# An antibody Fv against a putative Se/S carrier protein-like domain

Target, a putative Se/S carrier protein-like domain-containing protein from Clostridiaceae: MEEYVFITFDSTNFALQAEDYLKKNNFSVTIIPTPREVTQSCGLSIRLNSAGIDEVKEIIGTQKIKIKSIYFLKKENGFKKIEEVKLS

Starting Fv (heavy chain H: and light chain L:, each numbered sequentially; target residues carry no prefix): VH: EVQLVESGGGLVKPGGSLKLSCAASGFTFSNYIMSWVRQSPEKRLEWVATILGTGSSTYYPDSVKGRFTISRDNAKNTLYLQMSSLRSDDTAIYYCTRDRGPEDGIQYWGQGTILTVSS VL: DIVVTQSPKFMSTSAGDRVSITCKARQDFSTIYNWYQQKPGQSPKLLIYRDNTRNTGVPDRFTGSGSGTDFTLTISSVQSEDVADYFCQQDKYLPYTFGAGTKLELK

Predicted starting complex, target first:
């Protein structure tokens, strides 16, 4: 089962700005369609391929990117489990 | 002062090709996502292409995907749009655009360059 | 693609009047709208971004409002320099899509 962290955004522009910033700073990320279970977010999300949650929180603190929420996705026995990561 | 100056528009027959250029100045070009937006003779605005500041990703609507290629040369502060398989409904003013950075909205628009596709 | 329906297409009004231009998206999305003004012979200019934030230099008479699928640009007291075409733009889904435009004239 594959687990990953993904970041959601209020607009597509914010998602593309974040992709550009993260790639410029050598984070490995992938644009993905926002999972259907996540509502009220734009249709593009960023999957973190190698960066951890702590690194993302530091980047958010710099205010160089504007995110909506961070989620953790896990698949168990064919069921998808999505849990929001609380930003302190 | 931010300036965006498009060039390369002209008259092309259907099926033809043309490359547009946009010279950028007054900002650190590589820091910004750039886009092309076109305006038809009926004044309809349509987003055409977007390229990241790094150049690592490009995005297109289905109407131009596979026919248009956005590119950039960060050393020359220049944005490009290579267009091929042109059709009459590609006739428009093509604007080079820059966003507000992490804010939303298209803050800067060039003066536009005119493409006419006609038999 | 998200279709954005802008109305009215055409508006003829008197200086000093209050006018409103509406954009509607299809159901079930909360969105971000940007608004653009295009004066005759000019490129579009950003007026309002993120629904209700005025761009630098935009007069207070321009306000953006709305929620859900319906968003409105209001000009509280139209001036002669406001004669232009106005466009909304949604920024929640690719492709970015614009309203068809509203032509504002005085008289």
């Amino acid at each position: 089962m594959e687990e990953y962290v993904f970041i959601t955004f209020d607009s597509t522009n914010f998602a593309l700005q974040a992709e550009d910033y993260l790639k410029k700073n050598n984070f490995s990320v992938t644009i993905i369609p926002t999972p259907r279970e996540v509502t009220q977010s734009c249709g593009l999300s960023i999957r973190l391929n190698s960066a951890g949650i702590d690194e993302v929180k530091e980047i958010i603190g710099t205010q160089k990117i504007k995110i909506k929420s961070i989620y953790f996705l896990k698949k168990e026995n064919g069921f998808k489990k999505i849990e929001e990561v609380k930003l302190s | 002062e931010v300036q965006l100056v498009e060039s390369g528009g002209g008259l092309v027959k259907p099926g033809g090709s043309l490359k547009l250029s946009c010279a950028a100045s007054g900002f650190t070009f590589s820091n910004y996502i750039m886009s092309w937006v076109r305006q038809s003779p009926e004044k309809r605005l349509e987003w055409v292409a977007t390229i990241l500041g790094t150049g690592s990703s490009t995005y297109y609507p289905d109407s131009v995907k596979g026919r248009f290629t956005i590119s950039r040369d960060n050393a020359k502060n220049t944005l490009y749009l290579q267009m091929s398989s042109l059709r009459s409904d590609d006739t428009a003013i093509y604007y080079c655009t820059r966003d507000r950075g992490p804010e939303d909205g298209i803050q800067y628009w060039g003066q536009g360059t005119i493409l006419t596709v006609s038999s | 693609d998200i279709v954005v329906t802008q109305s009215p297409k055409f508006m003829s009004t008197s200086a000093g009047d209050r006018v409103s231009i509406t954009c509607k998206a299809r159901q079930d999305f909360s969105t971000i709208y940007n608004w653009y003004q295009q004066k005759p012979g000019q490129s579009p200019k950003l007026l309002i971004y993120r629904d209700n934030t005025r761009n630098t230099g935009v007069p207070d008479r321009f306000t953006g409002s709305g929620s859900g699928t319906d968003f409105t640009l209001t000009i509280s007291s139209v001036q002669s320099e406001d004669v232009a075409d106005y466009f909304c733009q949604q920024d929640k889904y690719l492709p970015y899509t614009f309203g068809a435009g509203t032509k504002l004239e005085l008289k």

All structures and changes in binding described here are predictions, not measurements.

## Round 1: H:N31D

Predicted affinity following H:N31D turns out higher than the starting design's. In CDR-H1, the asparagine's hydrogen bond to K24 becomes a salt bridge. Matching the lysine's charge likely outweighs the loss of H:I33's contact with D20. This variant becomes the reference.

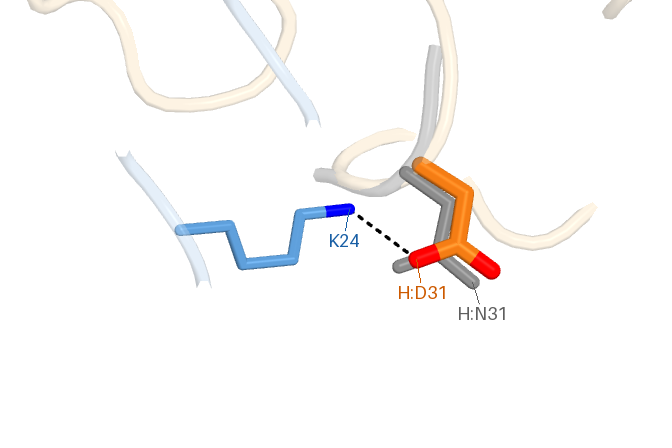
H:N31D beside K24, with the old side chain gray, the new one orange and target residues blue. The close-ups each come from a single predicted structure, whose polar contacts are dashed; some don't hold up in repeat predictions, and the text doesn't count them.

## Round 2: L:D91S

Computed for L:D91S: weaker binding to the target. This CDR-L3 aspartate hydrogen-bonds to the backbone of N13. Serine keeps a main-chain bond to T12 but loses the N13 link, perhaps because it is shorter and uncharged. Neighboring backbone bonds also rearrange, with L:K92 losing G43. L:D91 stays.

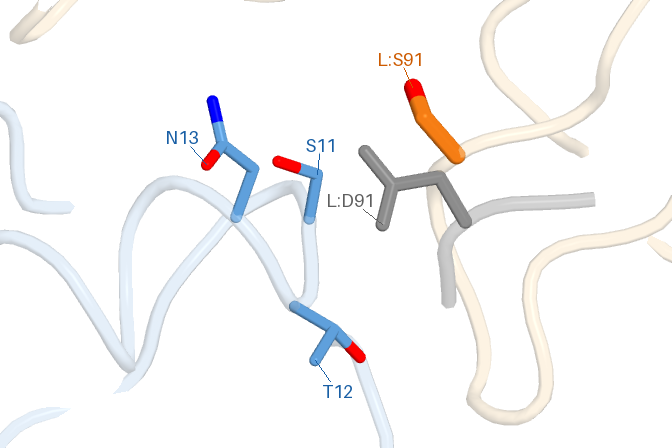
L:D91S with S11, T12 and N13.

## Round 3: H:I33V

The binder is modified through H:I33V, and its predicted affinity falls. Isoleucine in CDR-H1 rests against L16 and Q17, while valine, a carbon shorter, meets Q17 and D20. Trading a hydrophobic partner for a charged one probably explains the decline. H:I33 is retained.

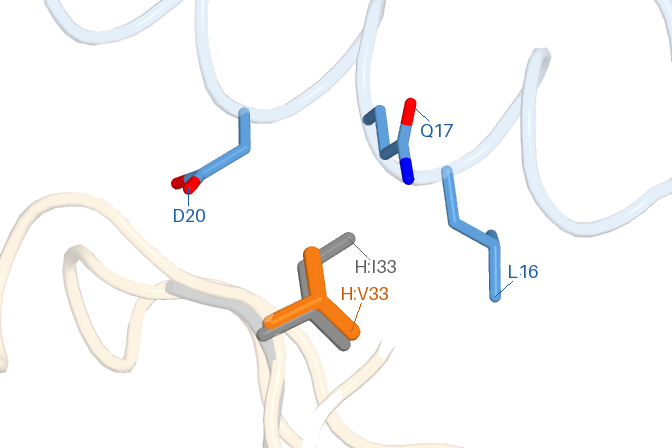
H:I33V with L16, Q17 and D20.

## Round 4: L:L94Q

The binder is changed by L:L94Q, and severe impairment of binding is predicted. The CDR-L3 leucine sits against T12 and L44. With glutamine, the complex cannot be placed reliably, so its contacts are unknown. A polar amide plausibly suits this partly hydrophobic spot poorly. The reference stands.

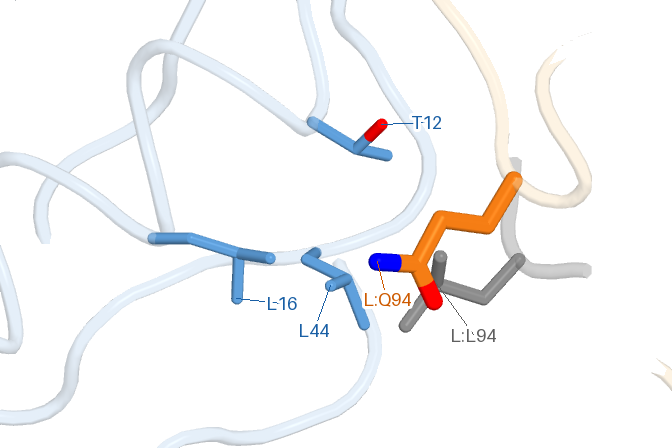
L:L94Q with T12, L16 and L44.

## Round 5: H:E103D + L:K92R

Set against the reference, H:E103D + L:K92R is far inferior in predicted binding. In CDR-H3, the shorter acid gives up a salt bridge to K66 and a backbone bond to N13, meeting S11 and F14 instead. In CDR-L3, arginine keeps T12 and C42 but exchanges S41 and G43 for D10. Both changes preserve charge while altering reach, and either could be responsible. Neither is kept.

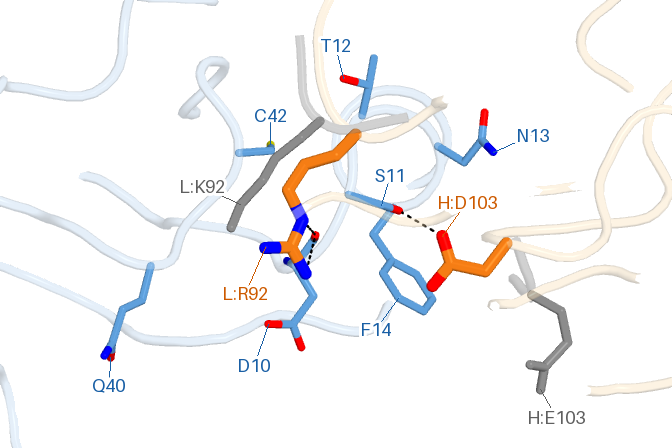
H:E103D + L:K92R with D10, S11, T12, N13, F14, Q40 and C42.

## Round 6: H:G101E + H:D104G

Modelled affinity following H:G101E + H:D104G comes out higher. H:E101 lies against Q17, replacing the glycine's backbone hydrogen bond. H:G104 loses the aspartate's bond to S11 and only grazes N13. Between them, H:P102 gains contact with F14 and a backbone bond to Q17, although H:D99 loses Q17 and the light chain loses contacts with D10 and F14.

CDR-H3 appears to settle differently against the target helix, but neither change can be credited alone. Both enter the reference.

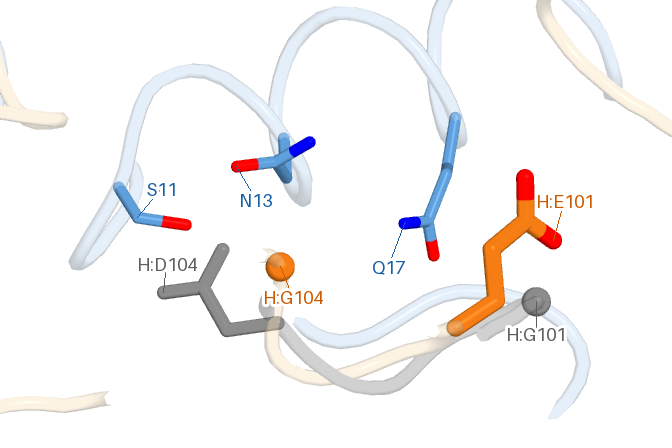
H:G101E + H:D104G with S11, N13 and Q17.

## Round 7: H:E101D

Computed for H:E101D: weaker binding. Aspartate hydrogen-bonds to Q17 where glutamate rested against it, and H:P102 loses its hold on F14 and Q17. The new bond seems to come at the expense of the loop's fit. H:E101 stays.

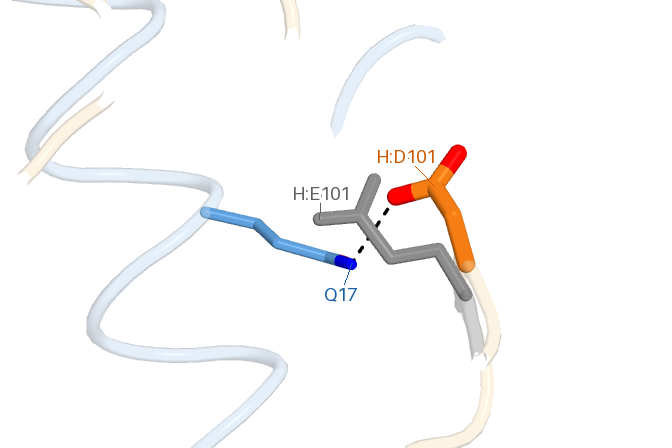
H:E101D beside Q17.

## Round 8: H:L52D

With H:L52D, the binder's predicted affinity drops sharply. This CDR-H2 leucine lies across L16, E19 and D20, and the variant yields no dependable binding mode. Aspartate would remove hydrophobic cover from L16 and put a negative charge beside the target's acids, a likely source of repulsion. The change is discarded.

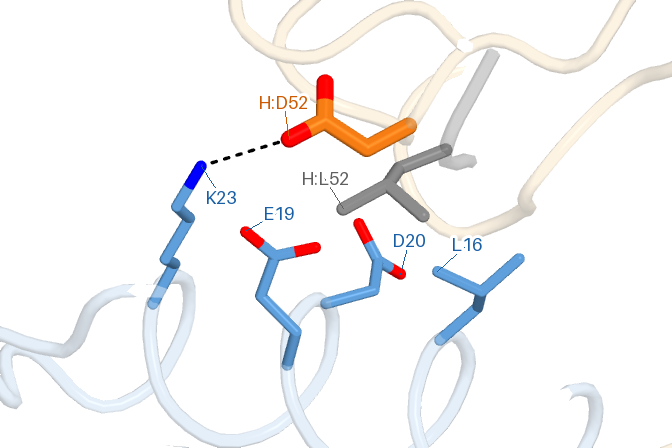
H:L52D with L16, E19, D20 and K23.

## Round 9: H:L52Y + H:P102I

The binder receives H:L52Y + H:P102I, and a large impairment in binding is predicted. Where the variant sits on the target is uncertain. Tyrosine might crowd the leucine's site on L16, E19 and D20, while isoleucine removes the proline ring next to F14 and Q17. The effects cannot be separated, and the reference keeps both original residues.

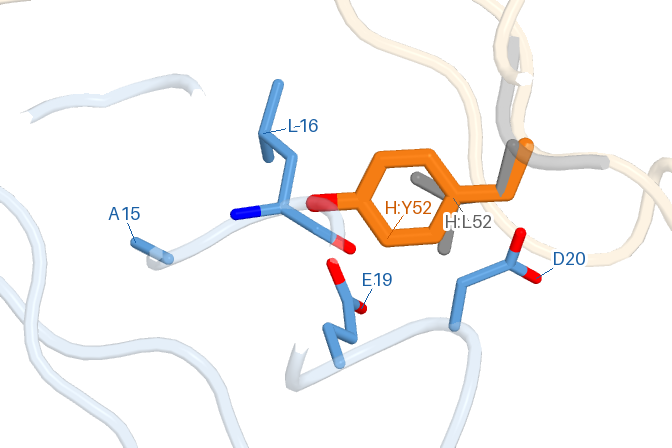
H:L52Y laid onto the earlier design's pose, with A15, L16, E19 and D20.

## Round 10: L:K92S

Compared with the reference, L:K92S shows inferior predicted binding. Serine preserves the backbone bonds to T12 and G43 and the contact with C42. It loses the lysine's hydrogen bond to the Q40 backbone and its contact with S41, suggesting that the side chain's fit along this target loop matters too. L:K92 remains.

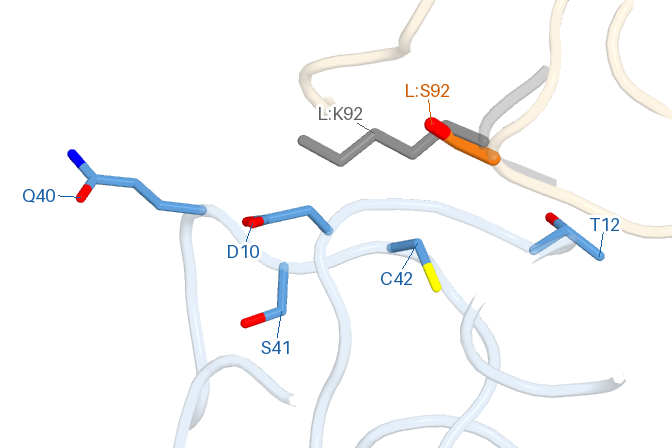
L:K92S with D10, T12, Q40, S41 and C42.

## Round 11: H:P102V

Predicted affinity following H:P102V turns out far lower. Proline contacts F14 and bonds to Q17 through its backbone, whereas valine merely brushes these and nearby residues. H:E101 also loses Q17, and L:R50 comes near the like-charged K66. Proline's rigidity probably holds CDR-H3 in shape, and its loss could have contributed in round 9. H:P102 is kept.

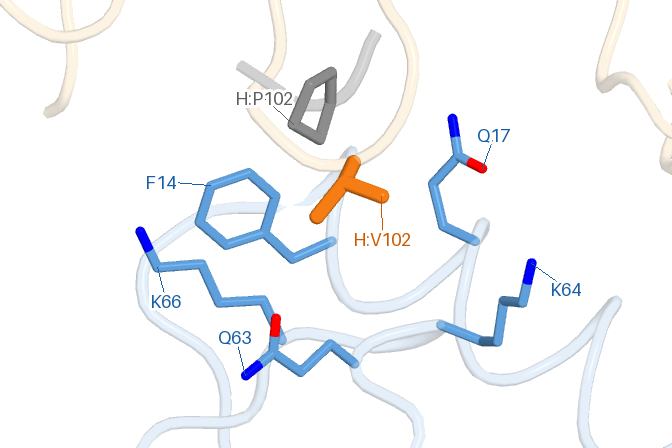
H:P102V with F14, Q17, Q63, K64 and K66.

## Round 12: L:L94Y

Computed for L:L94Y: much weaker binding. Tyrosine still meets L44 but no longer T12, and both L:K92 and L:Y93 lose G43, despite new contacts with F14 and C42. Together with round 4, this suggests the site needs leucine's size as well as its nonpolar character. The reference holds.

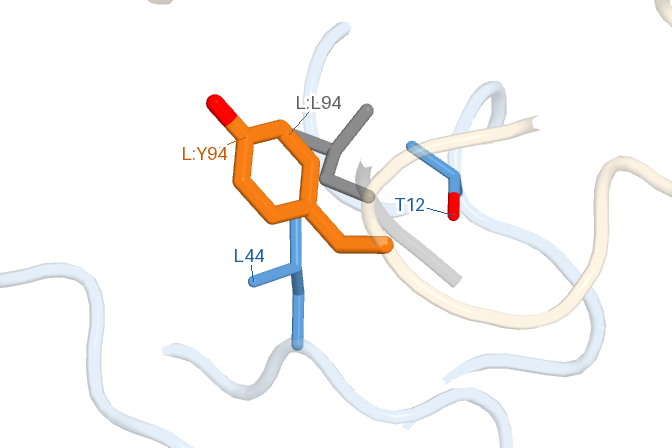
L:L94Y with T12 and L44.

## Round 13: H:E101G + L:Y96F

The binder is modified through H:E101G + L:Y96F, and its modelled affinity falls steeply. Glycine scarcely reaches Q17, and H:P102 shifts from F14 and Q17 to K64, although H:D99 regains its bond to Q17. In CDR-L3, phenylalanine keeps T12 and adds N13, while L:K92 loses its bond to G43. A looser CDR-H3 is a plausible cause, but this pair cannot establish it. Both changes are dropped.

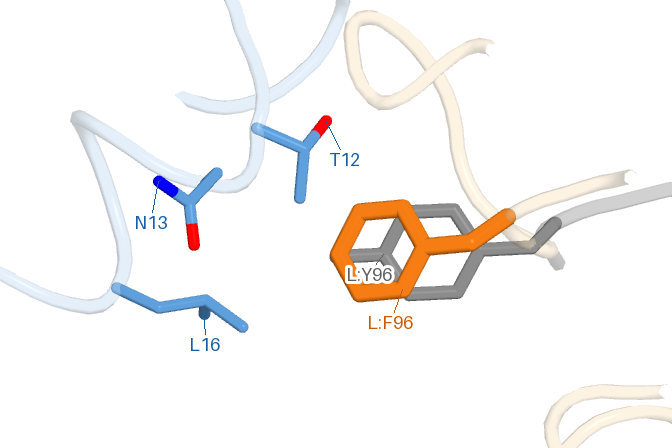
L:Y96F with T12, N13 and L16.

## Round 14: L:I32F

The binder is changed by L:I32F, and enhanced binding is predicted. In CDR-L1, isoleucine contacts only S11, while the larger ring spans D10, S11 and F14. H:P102 loses F14, L:K92 loses S41, L:Y93 gains C42, and a main-chain bond to T12 passes from L:D91 to L:K92. Broader coverage, including an aromatic partner for F14, likely accounts for the gain. This is the new reference.

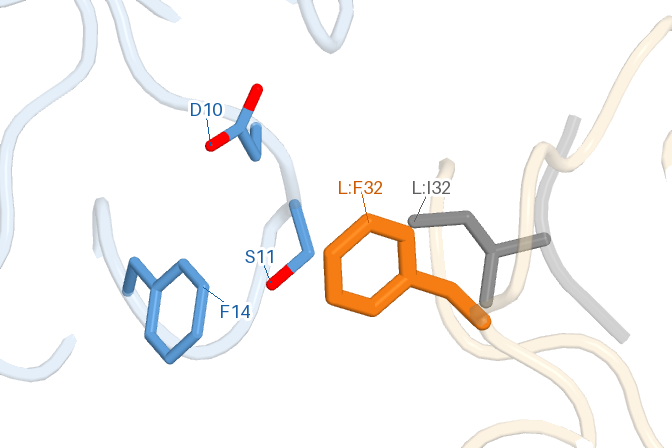
L:I32F with D10, S11 and F14.

## Round 15: H:E101V

Set against the reference, H:E101V is about indistinguishable in predicted binding. Valine makes only glancing contact with Q17, so glutamate's charge and closer contact appear dispensable. The contacts do not fully explain why valine is tolerated when aspartate is not. H:E101 is carried forward.

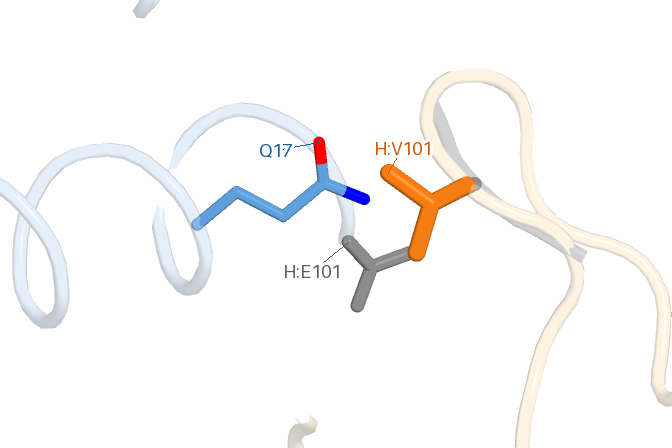
H:E101V beside Q17.

## Round 16: H:G105P

Expected affinity following H:G105P is far lower. This CDR-H3 glycine has no lasting target contact, and proline only skims N13. H:G104 gains a backbone bond to N13 while H:E101 loses Q17. These small shifts hardly explain so large a drop, though proline may forbid a backbone shape the loop needs. H:G105 stays.

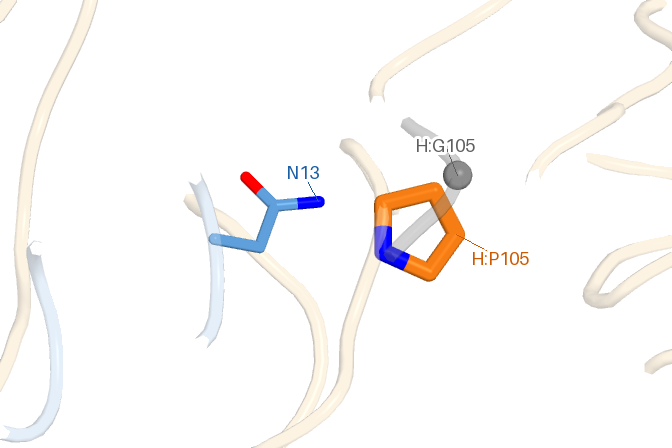
H:G105P beside N13.

## Round 17: L:Y96F

Computed for L:Y96F: essentially unaltered binding. The ring still rests on T12, and losing the hydroxyl's hydrogen bond to N13 costs little. This points toward H:E101G as the main problem in round 13, although the reference has since gained L:F32. L:Y96 is retained.

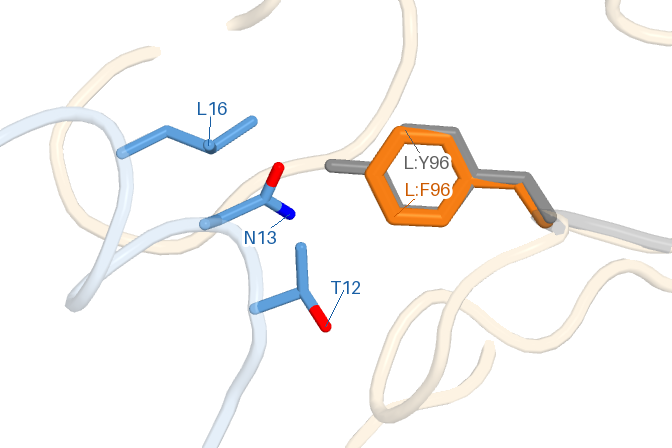
L:Y96F with T12, N13 and L16.

## The final design

The best design carries H:N31D + H:G101E + H:D104G + L:I32F. It is predicted to bind far better than the start, with a confidently modelled interface.

Final sequence: VH: EVQLVESGGGLVKPGGSLKLSCAASGFTFSDYIMSWVRQSPEKRLEWVATILGTGSSTYYPDSVKGRFTISRDNAKNTLYLQMSSLRSDDTAIYYCTRDREPEGGIQYWGQGTILTVSS VL: DIVVTQSPKFMSTSAGDRVSITCKARQDFSTFYNWYQQKPGQSPKLLIYRDNTRNTGVPDRFTGSGSGTDFTLTISSVQSEDVADYFCQQDKYLPYTFGAGTKLELK

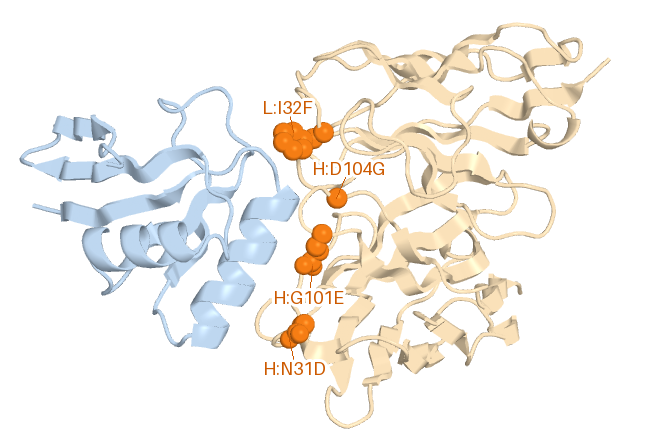
The final complex, with the target pale blue, the binder pale orange and side chains that differ from the start as orange spheres.

## What this target wants

Along the helix from L16 to K24, the predictions favor aliphatic side chains over L16, supplied by H:I33 and H:L52, and an acid at H:31 facing K24. H:G53, H:T54, H:S57 and H:Y59 provide hydrogen bonds to E19, D20 and K23, though they remain untested.

In CDR-H3, they favor H:P102 against Q17 and H:E103 reaching K66, the latter changed only as part of a pair. Glutamate or valine suits H:101 alongside H:G104, and H:105 prefers glycine to proline.

On the light chain, they favor phenylalanine at L:32 over D10, S11 and F14, aspartate at L:91 by N13, and lysine at L:92 along T12 and C42. T12 is best covered by leucine at L:94 and an aromatic ring at L:96, whose hydroxyl is optional.

The predictions disfavor an acid at H:52, aspartate at H:101, smaller residues at H:33, L:91 or L:92, polar or bulky replacements at L:94, and removing proline from H:102.